# Side-chain swaps in a minibinder against a PIN domain-containing protein

Our target was a PIN domain-containing protein from Moraxellaceae.

Target sequence: MVKRYLLDTHILLWYYTEPEKLSKTAIDILTNDDNQIYVSSASVWGMATKHRKGKLGKAQKILENFETLMIDADFKPLSVNWRHAKLSGEYALNHADPFDRMLVAQTQIEQLILISCDDEINAFPIDVIW

Starting binder: QTVEDAIEAYKEFVEAYKAGDEEAVKKLSKVRKMVYQLMAKYNSDPDKAEILSDIKDALFFPDDYEGETPDELIDMIKEELEELKELAENQ

Modelled complex:
């Protein structure tokens, strides 16, 4: 059965920069050609924003080579639409990073499985794996 | 995944790359995935992990290796894979 996954922003970053931080489960999912792996525009936006502010120096190579890296890994783009944005803003949880809230909303609406090691995400009504 | 499997896959990539074969891109993707499986297998072994990290950097970011010809980079990756094989066999 084909499974559809969404990458948490840190998982996307680590895949190219520090894959030793990925769990064995995440590696097995990401290296199985039968799986569909999505990367959200919210993750790209979040990485670019933090990098411009002097954070996530390791994101530079990913941002500079983004299209080639996504094509080579067969990572599928996931655009943000108004339903994603509305749900992201409506979650009652406080203090969540707005980019992370967007990933959660997209996971829920698009019926994906989020690859994430963030324990706080488990409180949301979505499937998370690590 | 064994180190020998990755060596053979890399050899197939190199052959396709030098022939100008359109399949070279797909073969390189296969090698990258094998390296990641080996990184997961050896994540608690610092000597093997270091070699695998160097191989990963060379496979994903060859443009960072200024002054290396494509043949020199290929030879470097082959040597690192053989070193990894020797470490795996001697334990």
């Amino acid at each position: 059965m084909v499974k559809r996954y969404l990458l948490d922003t840190h998982i996307l970053l680590w895949y190219y920069t520090e894959p030793e931080k990925l769990s064995k489960t995440a590696i097995d999912i990401l290296t199985n050609d039968d799986n569909q792996i999505y990367v959200s525009s919210a993750s790209v936006w979040g990485m670019a924003t933090k990098h411009r502010k002097g954070k996530l120096g390791k994101a530079q190579k990913i941002l500079e080579n983004f299209e080639t890296l996504m094509i080579d890994a067969d990572f599928k783009p996931l655009s943000v639409n108004w339903r994603h944005a509305k749900l992201s803003g409506e979650y009652a949880l406080n203090h969540a990073d707005p980019f992370d809230r967007m990933l959660v909303a997209q996971t829920q609406i698009e019926q994906l499985i989020l690859i994430s090691c963030d324990d706080e995400i488990n409180a949301f009504p979505i499937d998370v794996i690590w | 995944q064994t180190v020998e499997d990755a060596i053979e896959a890399y050899k197939e990539f190199v052959e396709a790359y030098k022939a100008g074969d359109e399949e070279a891109v797909k073969k390189l993707s296969k090698v990258r995935k094998m390296v990641y499986q080996l990184m997961a297998k050896y994540n608690s072994d610092p000597d093997k992990a270091e070699i695998l990290s160097d191989i990963k950097d060379a496979l994903f970011f060859p443009d960072d290796y200024e002054g290396e010809t494509p043949d020199e980079l290929i030879d470097m990756i082959k040597e690192e894979l053989e070193e990894l094989k020797e470490l795996a066999e001697n334990q």

Every structure and binding outcome here was computed, not measured.

## Round 1: Lys56→Met + Phe61→Asn

We began with the binder's Lys56, in helix 3, which hydrogen-bonded to the target's Thr17 backbone and leaned on its Pro19. Binder Phe61, in a loop, nestled against target Tyr16, Lys61 and Leu69.

The pair was expected to weaken the complex greatly, and no reliable pose emerged. Losing both a hydrogen-bond donor and a greasy ring may explain that.

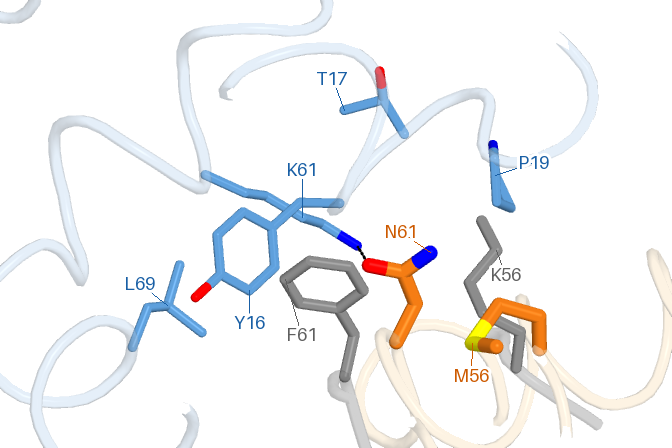
Phe61→Asn and Lys56→Met near target Tyr16, Thr17, Pro19, Lys61 and Leu69, with old side chains gray, new ones orange and target residues blue. Here and below, any dashes link polar atoms that lie close in one sampled model; the discussion ignores those that don't recur across predictions.

## Round 2: Lys33→Arg + Phe61→Ile

Binder Lys33, in helix 2, rested on target Thr31 and formed a salt bridge with target Asp33. Phe61 again started against the target's Tyr16, Lys61 and Leu69.

This variant was predicted to bind far more weakly than the running best, still the starting design. Its placement was uncertain. Charge and hydrophobicity were conserved, so shape perhaps mattered.

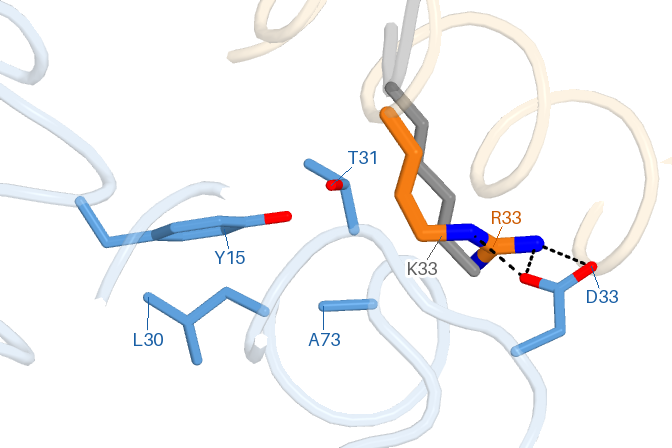
Lys33→Arg beside target Leu30, Thr31 and Asp33.

## Round 3: Ser29→Leu + Tyr36→His + Ala40→Arg + Lys56→Ala

In binder helix 2, Ser29 grazed target Asp72, and Ala40 met target Ile27. Tyr36 lay against target Tyr15 and Pro19, hydrogen-bonding to the former's backbone. Lys56 held target Thr17 and Pro19.

With these swaps, the modelled binder became much weaker and found no convincing pose. Arginine may have crowded alanine's spot, though no single swap could be blamed.

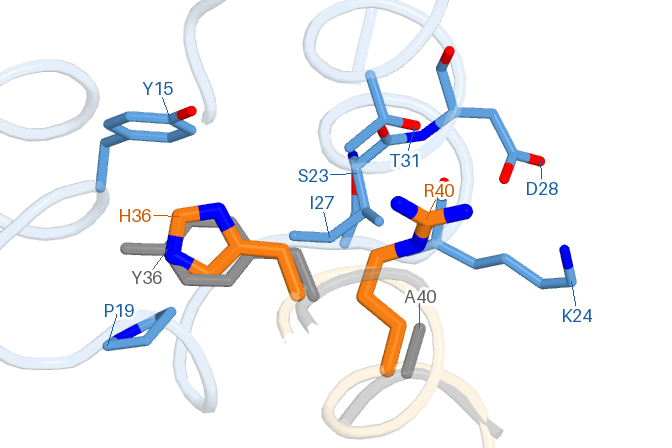
Tyr36→His and Ala40→Arg, laid onto the earlier design's pose, near target Tyr15, Pro19 and Ile27.

## Round 4: Gln37→Phe + Phe61→Trp

Binder Gln37, in helix 2, hydrogen-bonded to target Asp28 and Thr31, while Phe61 covered target Tyr16, Lys61 and Leu69.

Engineered into the running best, these swaps loosened predicted binding. Phe37 only brushed target Ile27 and Asp28, and Trp61 kept target Lys61 and Leu69 but lost Tyr16. A phenyl ring cannot replace an amide's hydrogen bonds, which probably contributed.

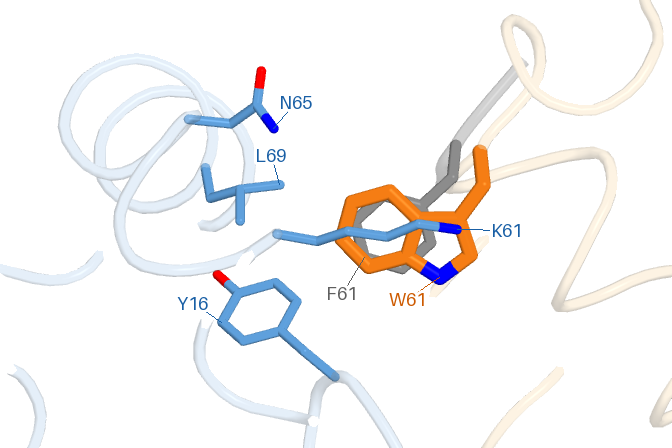
Phe61→Trp among target Tyr16, Lys61, Asn65 and Leu69.

## Round 5: Gln37→Asn + Asp64→Tyr

Here Gln37, partner to target Asp28 and Thr31, was shortened. The binder's loop residue Asp64 had formed a salt bridge with target Lys61.

The model returned severely impaired binding, without a trustworthy pose. Asparagine may have fallen short of its partners, and tyrosine offered no negative charge.

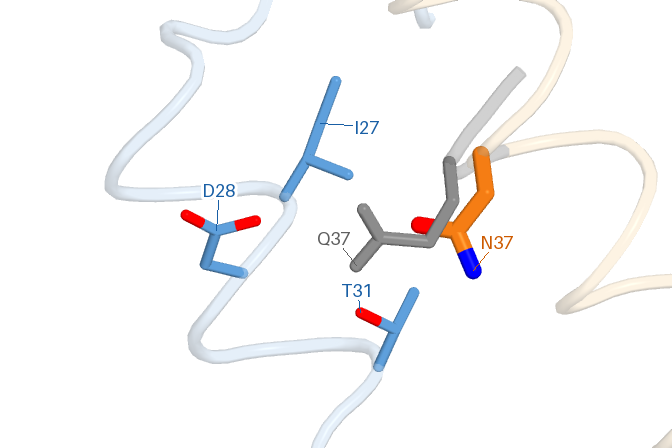
Gln37→Asn facing target Ile27, Asp28 and Thr31.

## Round 6: Tyr36→Trp + Gln37→Ala

These helix 2 neighbours both made hydrogen bonds: Tyr36 to the target's Tyr15 backbone, Gln37 to its Asp28 and Thr31.

We could expect a far weaker complex, with no settled arrangement. Removing the hydroxyl and the amide together plausibly stripped this helix of its polar anchors.

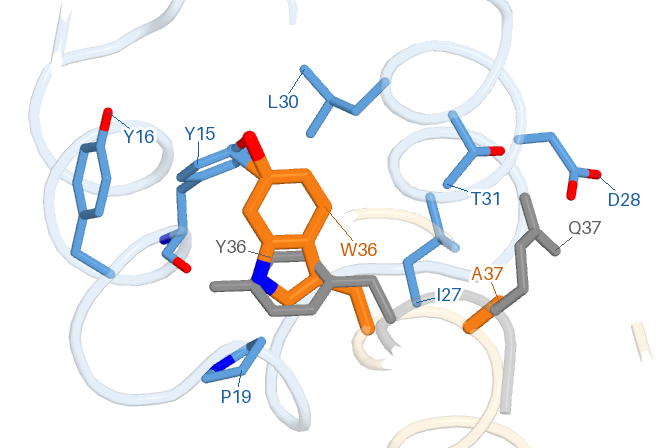
Tyr36→Trp and Gln37→Ala near target Tyr15, Pro19, Asp28 and Thr31.

## Round 7: Lys33→Met + Gln37→Asp

Binder Lys33 and Gln37 shared target Thr31, and each also engaged a target aspartate, Asp33 and Asp28 respectively.

The variant would presumably bind much more weakly than the running best, and it could not be placed reliably. Removing a positive charge and adding a negative one likely suited this acidic stretch poorly.

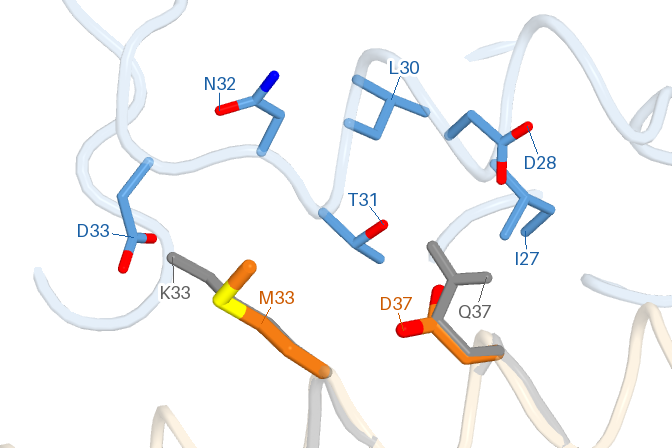
Lys33→Met and Gln37→Asp, laid onto the earlier design's pose, near target Asp28, Thr31 and Asp33.

## Round 8: Lys30→Glu + Met39→Glu

Also in binder helix 2, Lys30 had no lasting target contact, whereas Met39 pressed against target Pro19.

Once both became glutamate, predicted binding fell steeply and the pose became uncertain. A carboxylate was probably a poor partner for proline's nonpolar ring, particularly near target Glu20.

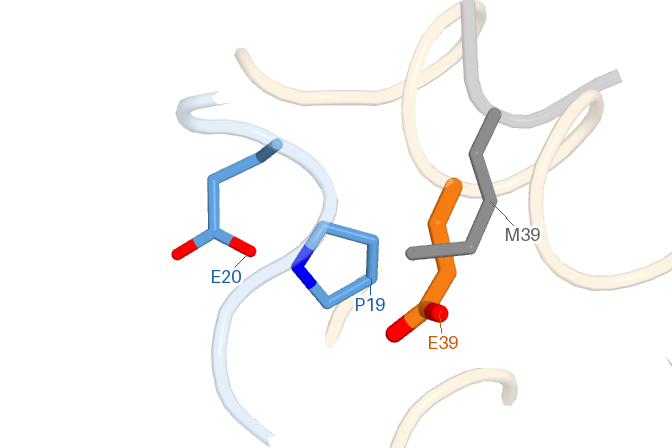
Met39→Glu beside target Pro19 and Glu20.

## Round 9: Tyr36→Phe + Phe60→Trp

Tyr36 bonded to the target's Tyr15 backbone through its hydroxyl. Binder Phe60, in helix 3, sat against target Tyr16.

Built into the running best, the pair loosened computed binding. Yet Phe36 touched target Tyr15, Pro19, Leu22, Ile27 and Thr31, and Trp60 reached target Tyr15, Tyr16, Leu69 and Ala73. Binder Lys56 gained a hydrogen bond to the target's Tyr16 backbone, while Lys33 left target Thr31. Broader packing apparently could not offset the lost hydroxyl, the added bulk, or both.

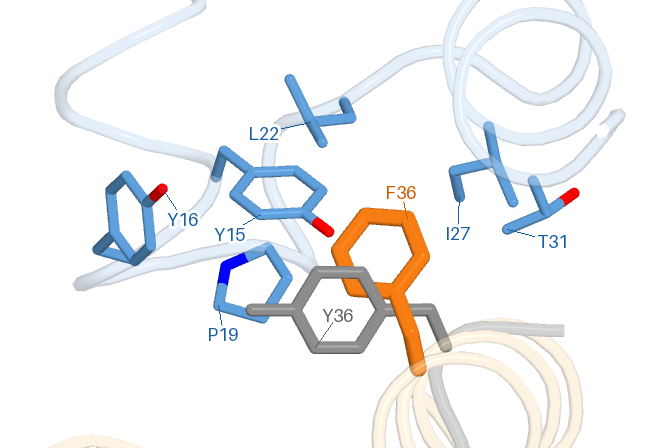
Tyr36→Phe among target Tyr15, Pro19, Leu22, Ile27 and Thr31.

## Round 10: Ser44→Gly + Asp63→Met + Glu68→Leu + Lys78→Leu

None of these binder residues touched the target steadily. Ser44, Asp63 and Glu68 sat in loops, and Lys78 in helix 4.

The model indicated improved binding, and this became the running best. Met63 skimmed target Asn65, while the other new residues made no lasting contact. Lys56 gained the bond to the target's Tyr16 backbone, but that had also appeared in round 9, so the contacts did not really explain the gain.

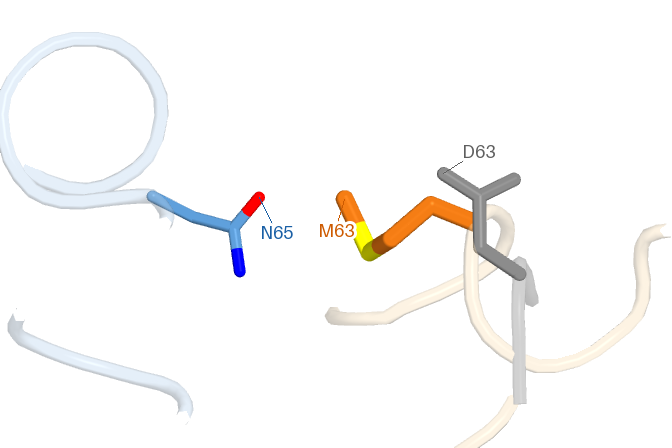
Asp63→Met beside target Asn65.

## Round 11: Gln37→Asn + Met63→Asp

On this new background, Gln37 still bonded to target Asp28 and Thr31, and Met63 lightly touched target Asn65.

These swaps were expected to weaken the complex sharply, and gave no dependable pose. Since the starting design had docked with Asp63, suspicion fell mainly on asparagine's shorter reach.

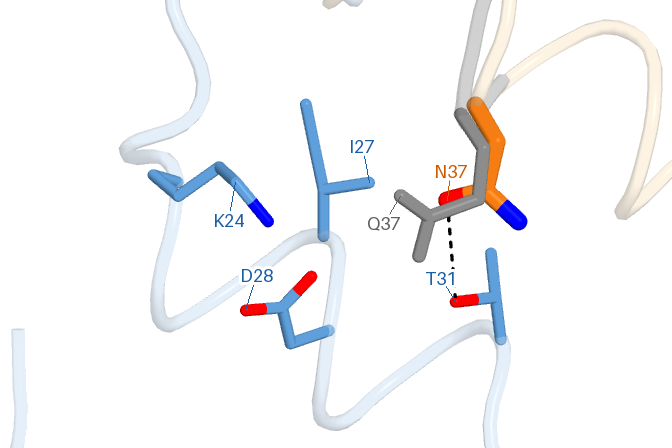
Gln37→Asn near target Lys24, Asp28 and Thr31.

## Round 12: Lys33→Leu + Ala40→Lys

Binder Lys33 paired with target Asp33, and little Ala40 fitted against target Ile27.

This variant was predicted to bind far less well than the running best, with its position unresolved. Leucine could not keep the salt bridge, and lysine probably brought too much length and charge to a close, nonpolar contact.

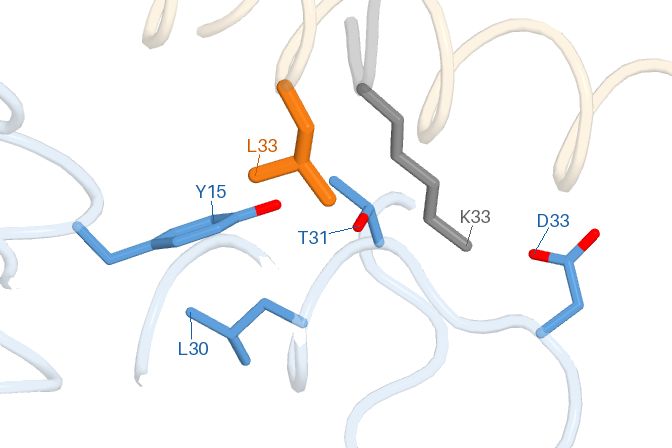
Lys33→Leu near target Leu30, Thr31 and Asp33.

## Round 13: Arg32→Tyr + Phe61→Glu

Arg32, in binder helix 2, formed a salt bridge with target Asp72. Phe61 now rested on target Lys61 and Leu69.

After these swaps, the binder became much weaker in the prediction and lacked a credible pose. Any attraction between glutamate and target Lys61 seemingly could not replace the ring and arginine's salt bridge.

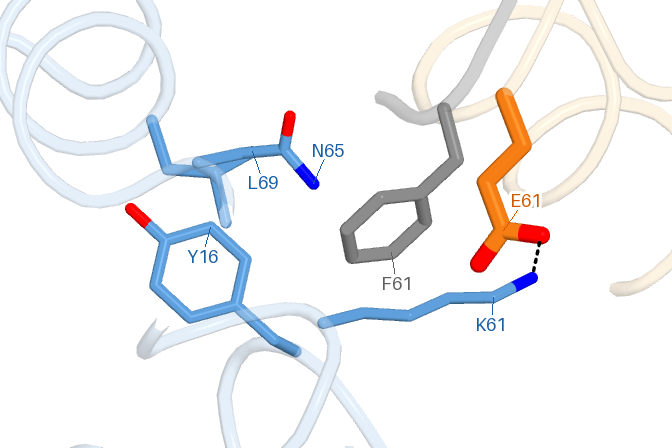
Phe61→Glu among target Tyr16, Lys61, Asn65 and Leu69.

## Round 14: Gln37→Asp + Phe61→Met + Met63→Asp + Asp64→Leu

Gln37 engaged target Asp28 and Thr31. In the binder's loop, Phe61 met target Lys61 and Leu69, Met63 grazed target Asn65, and Asp64 paired with target Lys61.

Put into the running best, this set drastically loosened modelled binding. No firm pose remained, perhaps because both the helix and the loop lost polar anchors.

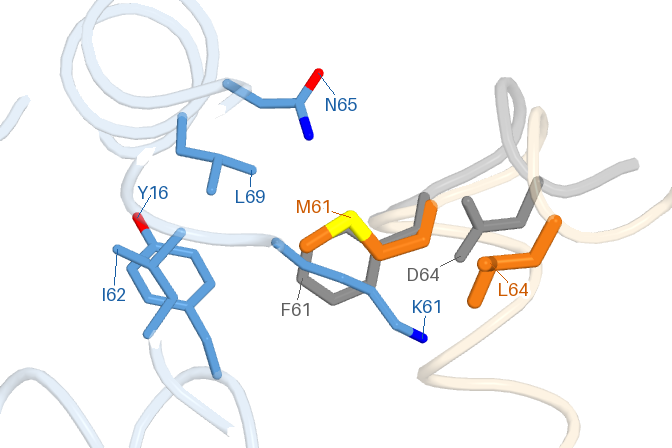
Phe61→Met and Asp64→Leu, laid onto the earlier design's pose, near target Lys61, Asn65 and Leu69.

## Round 15: Met39→Val + Asn43→Tyr + Phe61→Leu + Asp64→Arg

Binder Met39 covered target Pro19, and the loop residue Asn43 just reached target Glu20. Phe61 and Asp64 both met target Lys61.

The calculation gave heavily impaired binding and no clear docking. Among several possible causes, Arg64 could have repelled the lysine that aspartate had attracted.

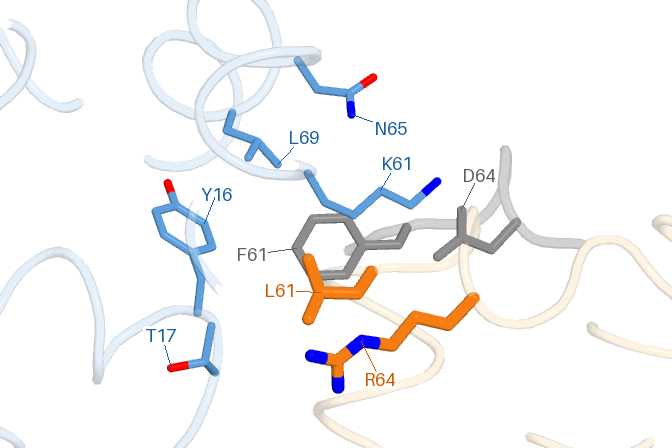
Phe61→Leu and Asp64→Arg near target Tyr16, Lys61 and Leu69.

## Round 16: Lys11→Glu + Lys33→Arg + Phe61→Met + Met63→Asp

Lys11, in binder helix 1, made no steady contact. Lys33 held target Thr31 and Asp33, Phe61 lay on target Lys61 and Leu69, and Met63 brushed target Asn65.

A much weaker complex was expected, and the pose was doubtful. As in round 2, arginine arrived alongside loss of the Phe61 ring, so their effects could not be separated.

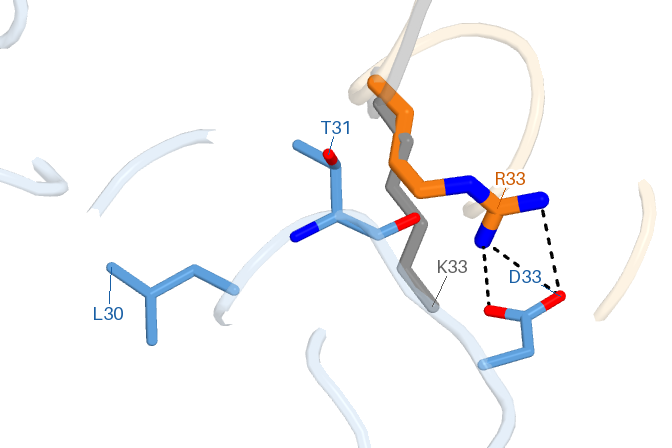
Lys33→Arg next to target Leu30, Thr31 and Asp33.

## Round 17: Phe60→Val + Glu66→Gly

Binder Phe60 now leaned on target Tyr15 and Tyr16, while the loop residue Glu66 had no persistent partner.

The variant was predicted to bind far more strongly than the running best, and replaced it. Val60 kept only target Tyr16, and Gly66 made no steady contact. Elsewhere, Arg32 packed against target Asp72, Gln37 added a hydrogen bond to target Lys24, and Asn43 bonded to the target's Glu20 backbone. The smaller valine may have let the binder seat better, consistent with tryptophan's showing in round 9, though glycine's flexibility could also have helped.

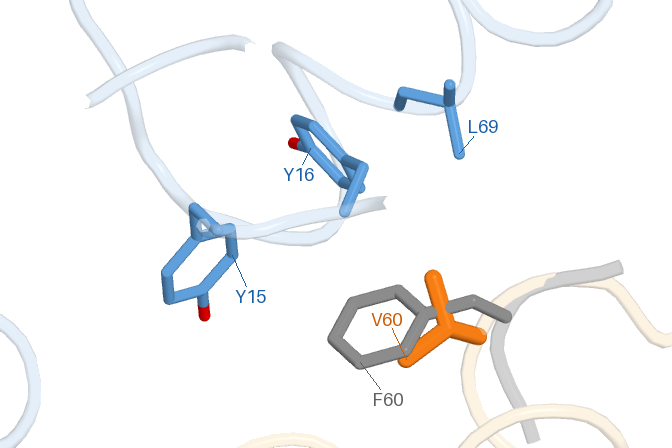
Phe60→Val beside target Tyr15, Tyr16 and Leu69.

## Round 18: Tyr36→Val + Gln37→Glu + Asn43→Leu + Phe61→Asn

Tyr36 and Asn43 bonded to the target backbone at Tyr15 and Glu20, and Gln37 to target Lys24, Asp28 and Thr31. Phe61 touched target Tyr16, Lys61 and Leu69.

With these swaps in place, computed binding became far weaker, and no reliable pose survived. Losing aromatic packing and hydrogen-bond donors together was the likely reason.

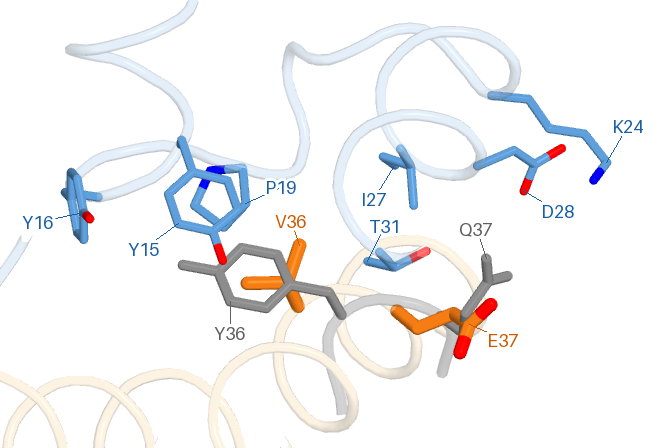
Tyr36→Val and Gln37→Glu near target Tyr15, Pro19, Lys24, Asp28 and Thr31.

## What this target wants

The overall best came from round 17, with a confidently modelled interface and far stronger predicted binding than the start. It carried Ser44→Gly + Phe60→Val + Asp63→Met + Glu66→Gly + Glu68→Leu + Lys78→Leu.

Final binder: QTVEDAIEAYKEFVEAYKAGDEEAVKKLSKVRKMVYQLMAKYNGDPDKAEILSDIKDALVFPMDYGGLTPDELIDMILEELEELKELAENQ

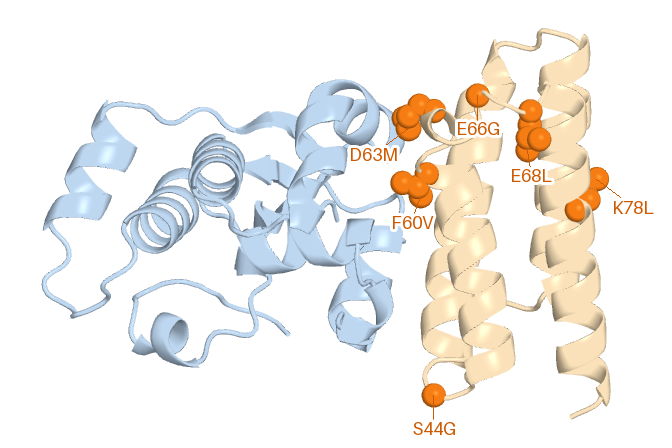
The final complex, with the target pale blue, the binder pale orange and side chains that differ from the start as orange spheres.

Because swaps always came in groups, each position's preference remained an inference. In binder helix 2, the predictions favored Arg32 and Lys33 opposite target Asp72 and Asp33, and Tyr36 for both ring and hydroxyl at target Tyr15. They favored Gln37's long, neutral amide among target Lys24, Asp28 and Thr31, nonpolar Met39 on target Pro19, and small Ala40 against target Ile27.

Further along, they favored Asn43 and Lys56 as donors to the target backbone, and a compact hydrophobic residue at binder position 60. The following loop fared best with Phe61 against target Tyr16, Lys61 and Leu69, Met63 on target Asn65, and acidic Asp64 facing target Lys61.

The predictions disfavored broken salt bridges, acids facing target Asp28 or Pro19, long charged side chains at binder position 40, and every tested replacement of the binder's Tyr36, Gln37 or Phe61, even chemically similar ones.